The starting design is a minibinder of 75 residues, built from three helices and a short C-terminal strand. Its target is a bacterial Xaa-Pro dipeptidyl-peptidase-like domain-containing protein. All the structures and effects described here are computed by models, and none has been checked at the bench.

Target sequence: MSREDITFQSDGLKLVGHFYKPDHIDPPYPTIVMGGGWCYVKELIQPEYAEHFVKQGIAALAFDYRNLGESEGEPRQHISPWDQIFDIINATTYATTRDDVDTSRIGVWGISYAGGHVFPVGAMDSRHKLLISVVPMVDGWYNTLRANSNVSLRAHWAHIEKDREERFHSGKDGRIAHSAHPHDEPSSWPAPETWPVFKKFKESVAPNHEHWTTVRSAELAMMYDVRPFMQRIIHQPVLMVTSWYDDITMTEHEVPAFNTIPSPRKELVQVGGDASHMSLYDNADHVDIVGKACADFAKKYL
Starting design: MLTKRERIDRFRRRIIAIVEFNGGGPLDRELRDSALARLDALADSDSDDDEALNAPFDEFQRAYLEDENVRILEP

Co-folded model of the target and the binder:
């Protein structure tokens, strides 16, 4: 597997990425465009999944979304899911300009937040012939309310409202942690177990990761609902991967949403045992089995 | 590591939240009440067996989802 450093334009911003390709297979390659989750940079998780695609002769493109990592954009760390969806679409456009990409065989892969993003991408951009959704957020309202107690939800809502007013007067976004226990500090996700995993990556392969975002990003996550787009996936093959014990992107909401997809070539895979959301990040056996399932699916249909 | 009590409390919260948030009908409430009773019994036992502790939630979630087309990956 070789890696090429790349850049491409997205709405006037320079984005930075990595293009992974087989060393001993002749181009042009079938290609997967990869979307990362909340506060990701391109070195976080995605190289391990990309390796599975490349072993099957499928190129993979990972990149830093606008405002994150090495990519341009302001305010830093701000996450708009709609901007990220366009960054994926623009990454696909970039891929179609490459001589070594087979433009008739491009798919999209996304994890967590981008596990949901693949559905608007696939519904709106027919260049994506296959969709892979790993532990997706499909309804940010449900995920936010389900993850919080009544007390922590009221505090979260009040924080959003206060920031909305402050932002109106100052023109500046407030900051919020990626995740924390609600009793310790405000965060976008009350899932303190995420930091040890992200910290390990930050201290090794992903030093540009920042474990915070704007308060407005948390507000936008509560507005996020991609289930209408899932209902528009008529023809593309779709793989969705869920973890049985996922408390971050909840299986009881993802599975019913998956069942609404009209495509006859849809597959739902659940990781059993003690699989959680974060085990698909840092448990080597879970990453390996899911990565293989994703690559086998792409090999079959792309 | 979660203690046994913490695991049971986590399962209880998940089961309650699933039914309450999704507007469960009488059958869903029966599934909930059965699973909660099993978790309460486990709380008073000496068992640390992971399969036994997981079973009330696992069976509840399988019945609640009614999913016919899932493929399970075992790590």
């Amino acid at each position: 597997m070789s890696r090429e450093d790349i850049t491409f334009q997205s709405d006037g911003l320079k984005l930075v990425g990595h293009f992974y390709k087989p060393d001993h297979i002749d181009p042009p390659y079938p290609t997967i465009v990869m979307g990362g989750g909340w506060c990701y940079v391109k070195e976080l998780i995605q190289p391990e999944y990309a390796e599975h695609f490349v072993k099957q002769g499928i190129a993979a493109l990972a990149f830093d979304y606008r405002n994150l990592g090495e990519s341009e954009g302001e305010p830093r760390q701000h996450i708009s899911p709609w901007d990220q969806i366009f960054d994926i679409i623009n990454a696909t456009t970039y891929a179609t300009t490459r001589d070594d990409v087979d433009t008739s065989r491009i798919g999209v892969w996304g994890i967590s937040y981008a596990g949901g993003h693949v559905f608007p991408v696939g519904a709106m951009d027919s260049r994506h012939k296959l969709l892979i959704s790993v532990v997706p957020m499909v309804d940010g309202w449900y995920n936010t309310l389900r993850a919080n107690s009544n007390v922590s939800l009221r505090a979260h809502w009040a924080h959003i409202e206060k920031d909305r007013e402050e932002r109106f007067h100052s023109g500046k976004d407030g900051r919020i942690a990626h995740s924390a226990h609600p009793h310790d500090e405000p965060s976008s996700w009350p899932a303190p177990e995420t930091w040890p995993v992200f910290k390990k990556f930050k201290e090794s392969v992903a030093p540009n990761h920042e474990h915070w975002t704007t308060v407005r990003s948390a507000e936008l996550a509560m507005m996020y609902d991609v289930r209408p787009f899932m209902q528009r996936i008529i023809h593309q093959p779709v793989l969705m991967v869920t973890s049985w014990y996922d408390d971050i992107t909840m299986t009881e909401h993802e599975v019913p949403a998956f069942n609404t997809i009209p495509s006859p070539r849809k597959e739902l895979v659940q990781v059993g045992g003690d699989a959680s959301h974060m085990s698909l990040y840092d448990n080597a056996d879970h990453v390996d089995i899911v990565g293989k399932a994703c690559a086998d699916f792409a090999k079959k249909y792309l | 590591m979660l203690t046994k009590r913490e695991r049971i409390d986590r399962f209880r919260r998940r089961i309650i939240a699933i039914v309450e948030f999704n507007g469960g009908g009488p059958l869903d409430r029966e599934l909930r009440d059965s699973a909660l009773a099993r978790l309460d019994a486990l709380a008073d036992s000496d068992s640390d067996d992971d399969e036994a502790l997981n079973a009330p939630f696992d069976e509840f979630q399988r019945a609640y989802l009614e999913d016919e087309n899932v493929r399970i990956l075992e790590p």

The binder sits on the target with its first helix, its third helix and its C-terminal strand. On helix 1, Arg10 and Arg14 form salt bridges with the target's Asp247, Phe11 packs on Tyr245, and Phe21, near the helix end, packs on Tyr142. On helix 3, Phe57 also packs on Tyr245, while Asp58, Gln61 and Arg62 gather around the target's Trp244. The strand, residues 71 to 74, pairs through backbone hydrogen bonds with the target strand around Leu268 and Gln270. This is the first working design.

The first candidate carries Ser47Asp + Gln61Met, and the pair is predicted to be neutral. The working design stays as it is. Residue 47 lies in a loop and has no steady target contact before or after. On helix 3, Gln61 packs on the target's Trp244 and hydrogen-bonds to its backbone. Met61 cannot make that bond, but it packs on Trp244, Thr251 and Glu252, and this wider packing may make up for the loss.

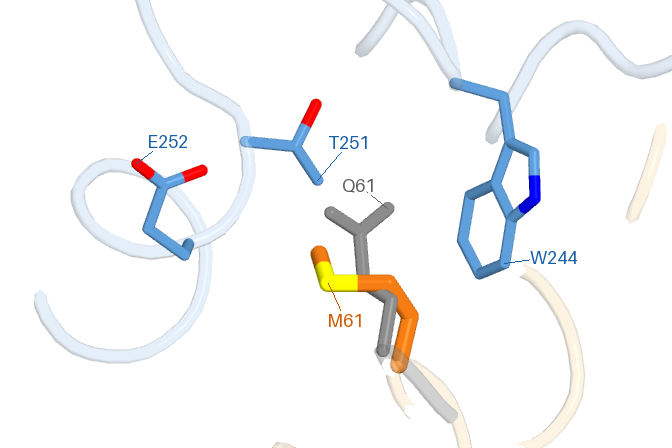
Gln61Met in close-up, with the old side chain gray, the new one orange, and the target's Trp244, Thr251 and Glu252 blue. In every panel, a dashed line is a polar contact in that particular model; the text follows the consensus of the predictions, so the two can differ.

Phe21Asn, at the end of helix 1, makes a better predicted binder and is carried forward. Phe21 packs on the target's Tyr142. Asn21 makes only light contact with Tyr142, Glu252, His253 and Pro256. A small polar side chain may suit this partly polar surface better than a large greasy ring. Contacts also shift elsewhere: the binder's Arg10 gains a salt bridge with Glu193, and Leu65 now reaches Gln270.

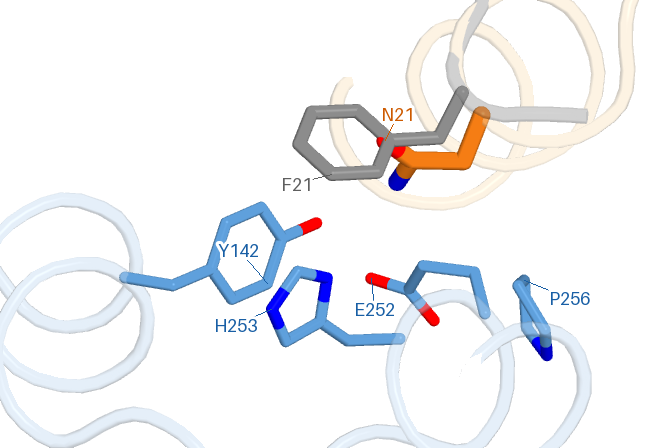
Phe21Asn in close-up, the old binder laid onto the new pose, with the target's Tyr142, Glu252, His253 and Pro256.

Next comes Arg13Gln, also on helix 1. Its predicted effect is neutral, so the working design does not change. Arg13 sits near the target's Arg146, a residue of like charge, and Gln13 touches that residue only lightly. Removing a charge here eases a mild repulsion at most, which may be why little changes.

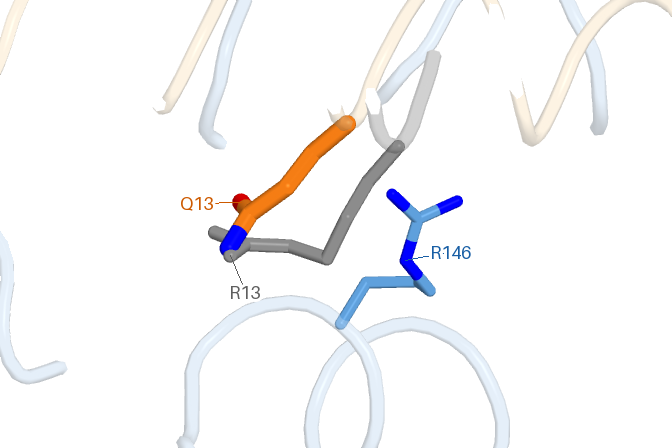
Arg13Gln in close-up beside the target's Arg146.

A candidate with Arg14Phe + Leu73Gln is predicted to diminish binding severely, and it is dropped. In the working design, Arg14 forms a salt bridge with the target's Glu252 and hydrogen-bonds to the backbone of Trp244 and Asp246. Leu73, in the strand, packs on Val269 and Ile289. The model finds no reliable placement for the variant, so its contacts cannot be read. Phenylalanine gives up a charge and glutamine gives up a greasy contact, and either loss could be to blame.

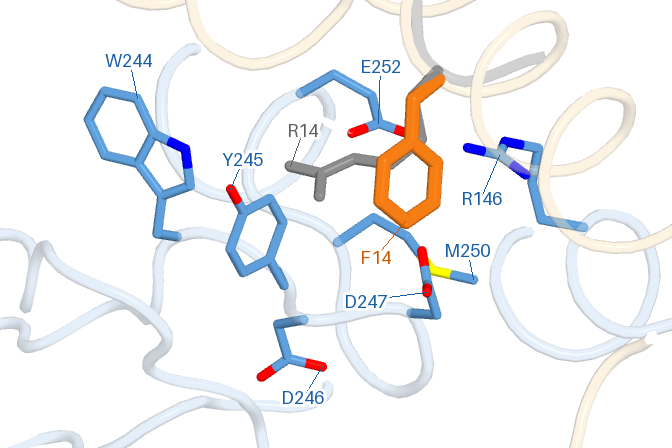
Arg14Phe in close-up, the variant laid onto the earlier design's pose, with target residues including Arg146, Trp244, Asp247 and Glu252.

With Phe57Leu, on helix 3, the candidate is a much poorer predicted binder, and Phe57 stays. This phenylalanine packs on the target's Tyr245. The variant has no trustworthy pose to compare, but leucine lacks the aromatic ring that faces Tyr245, and that is the likely weakness.

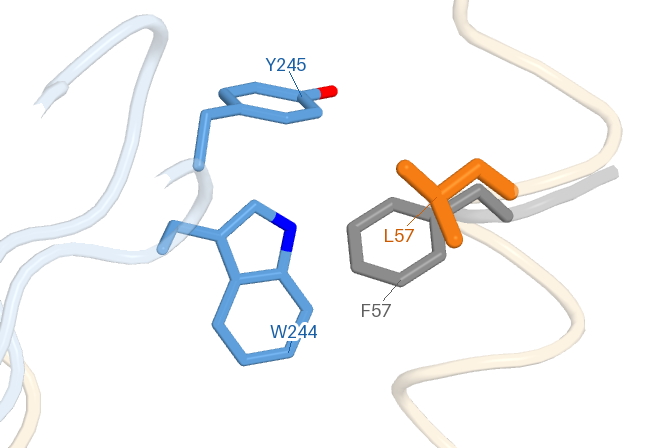
Phe57Leu in close-up, with the target's Trp244 and Tyr245.

Arg10Lys + Pro26Lys together are predicted to boost binding, and both mutations join the working design. Arg10 holds salt bridges with the target's Glu193 and Asp247 and hydrogen-bonds to the backbone of Pro190. Lys10 keeps only its contacts with Asp247. Residue 26, on helix 2, has no steady target contact in either form. The contacts therefore do not explain the gain, and it cannot be assigned to one lysine or the other.

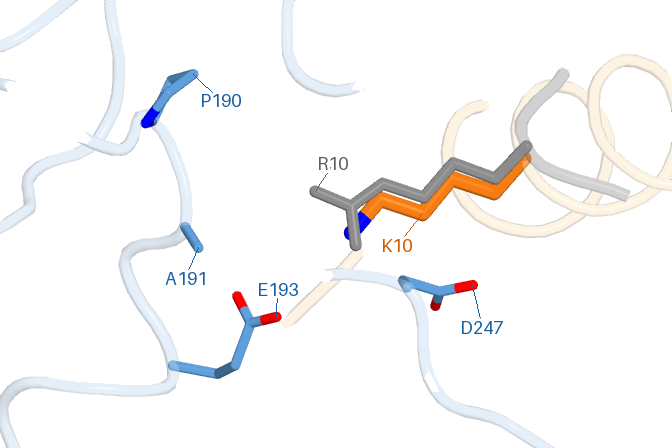
Arg10Lys in close-up, with the target's Pro190, Ala191, Glu193 and Asp247.

Leu65Phe is predicted to be strongly deleterious, and the working design keeps its leucine. Leu65, on helix 3, packs on the target's Trp244 and Gln270. Phe65 loses both and packs on Val255 instead. Contacts made by Arg13 and Arg14 on helix 1 fall away too. The bulkier ring probably does not fit the space that leucine fills.

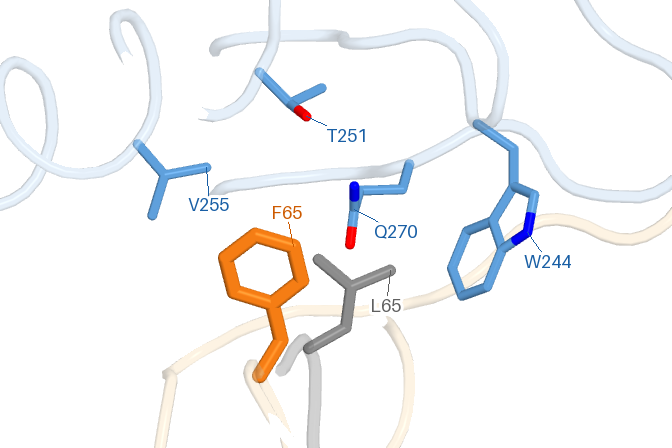
Leu65Phe in close-up, with the target's Trp244, Thr251, Val255 and Gln270.

Asn54Val + Glu74His is another pair, and it makes a much poorer predicted binder. Neither mutation is kept. In the working design Asn54, on helix 3, brushes the target's Tyr245, and Glu74, near the C-terminus, brushes Gly272, Gly273 and Ile289. These contacts are too slight to account for so large a drop. No dependable pose exists for the variant, and the two mutations cannot be separated.

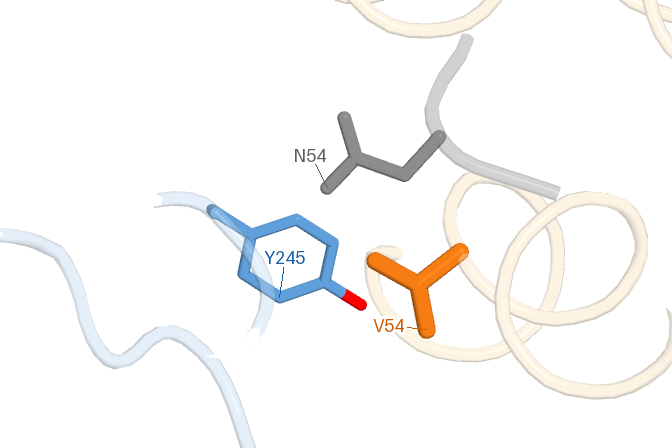
Asn54Val in close-up beside the target's Tyr245.

Asp58Ser, on helix 3, is predicted to diminish binding by a large margin, so Asp58 remains. The aspartate packs on the target's Trp244 and Tyr245 and hydrogen-bonds to both. The model cannot place the serine variant with confidence. Serine is shorter and uncharged, and probably cannot replace those contacts.

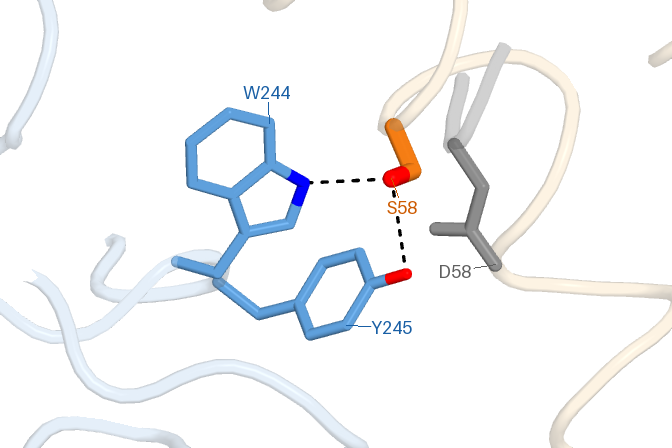
Asp58Ser in close-up, with the target's Trp244 and Tyr245.

Residue 10 is changed again, this time by Lys10Glu. The candidate is predicted to be about equal to the working design, which keeps its lysine. Lys10 forms a salt bridge with the target's Asp247, whereas Glu10 forms one with Arg146. Trading one oppositely charged partner for another plausibly leaves the balance even.

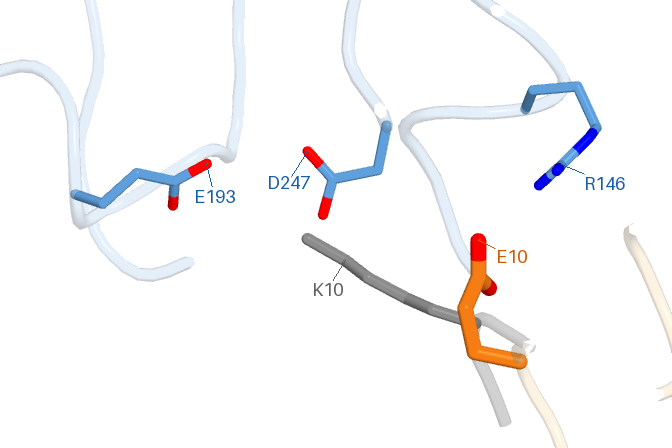
Lys10Glu in close-up, with the target's Arg146, Glu193 and Asp247.

Glu68Gln, at the end of helix 3, is predicted to be beneficial and enters the working design. Both side chains pack on the target's Val255 and hydrogen-bond to Asn259, so the local contacts look the same before and after. They do not explain the gain.

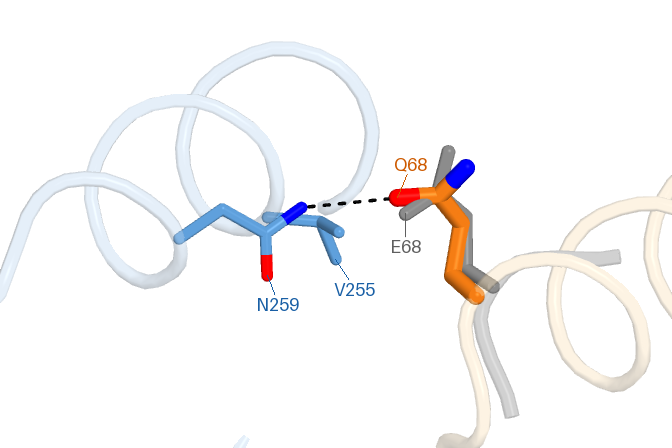
Glu68Gln in close-up, with the target's Val255 and Asn259.

Gln61Val returns to a helix 3 position already tried with methionine. It is a far poorer predicted binder, and Gln61 stays. Val61 still packs on the target's Trp244 but loses the hydrogen bond to its backbone. Met61 lacked that bond as well, yet it packed more widely. Valine is short as well as nonpolar, so it probably can't compensate in the same way.

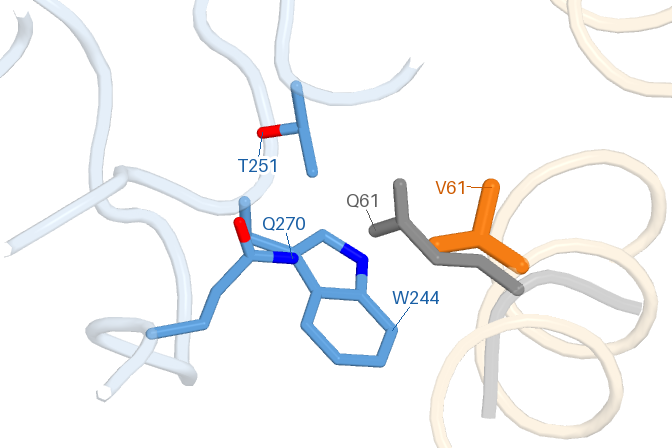
Gln61Val in close-up, with the target's Trp244, Thr251 and Gln270.

The pair Phe11Ile + Pro75Glu is predicted to be markedly deleterious, and the working design is unchanged. Phe11, on helix 1, packs on the target's Tyr245, while Ile11 has no steady contact. Pro75, at the C-terminus, packs on Val271, Gly272, Gly273 and His286, while Glu75 only grazes Asp285 and Ile289. Each mutation gives up packing, and the share each has in the drop is unknown.

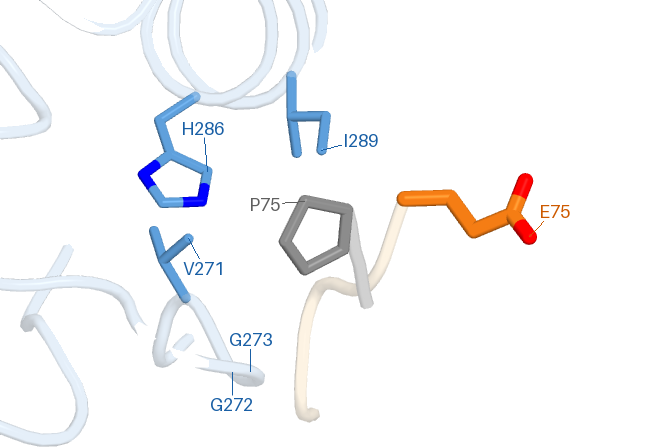
Pro75Glu in close-up, with the target's Val271, Gly272, Gly273, His286 and Ile289.

Tyr64Val, on helix 3, is predicted to be neutral, and the tyrosine is retained. Tyr64 packs on the target's Val255, and Val64 makes no steady contact. That packing seems to be dispensable, perhaps because nearby contacts shift, with Asn21 gaining a hydrogen bond to His253.

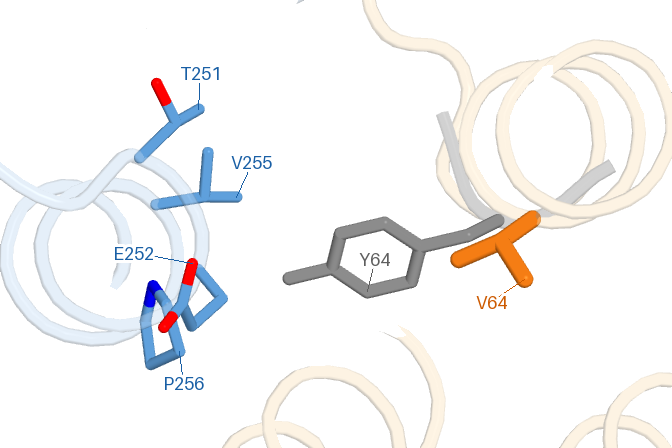
Tyr64Val in close-up, with the target's Thr251, Glu252, Val255 and Pro256.

The best design overall is therefore the one carrying Phe21Asn, Arg10Lys, Pro26Lys and Glu68Gln. It is a far better predicted binder than the starting design.

Final design: MLTKRERIDKFRRRIIAIVENNGGGKLDRELRDSALARLDALADSDSDDDEALNAPFDEFQRAYLEDQNVRILEP

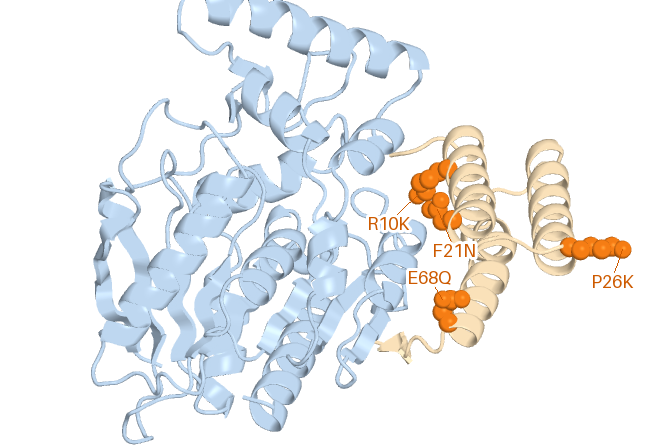
The whole final complex, with the target pale blue, the binder pale orange, and the side chains that differ from the start shown as orange spheres.

What the predictions favor on this target is a helix 3 that grips Trp244 and Tyr245. Position 57 wants an aromatic ring, with leucine a poor substitute. Position 58 wants aspartate rather than serine. Position 65 wants leucine, not the larger phenylalanine. Position 61 needs a side chain with reach: glutamine or methionine serves, but short valine does not. Position 68 favors glutamine over glutamate, for reasons the contacts do not show.

On helix 1, asparagine is preferred to phenylalanine at position 21. Position 10 accepts lysine or glutamate, since the target offers partners of both charges, and position 13 tolerates the loss of its charge. Position 64 is similarly forgiving.

Other advice is less certain because the mutations came in pairs. It seems prudent to keep Phe11 against Tyr245, Arg14 near Glu252, and Leu73 and Pro75 in their greasy contacts along the strand, and to leave Asn54 and Glu74 alone. Above all, the predictions advise against trimming or swapping the side chains that hold Trp244 and Tyr245 unless the replacement can make comparable contacts.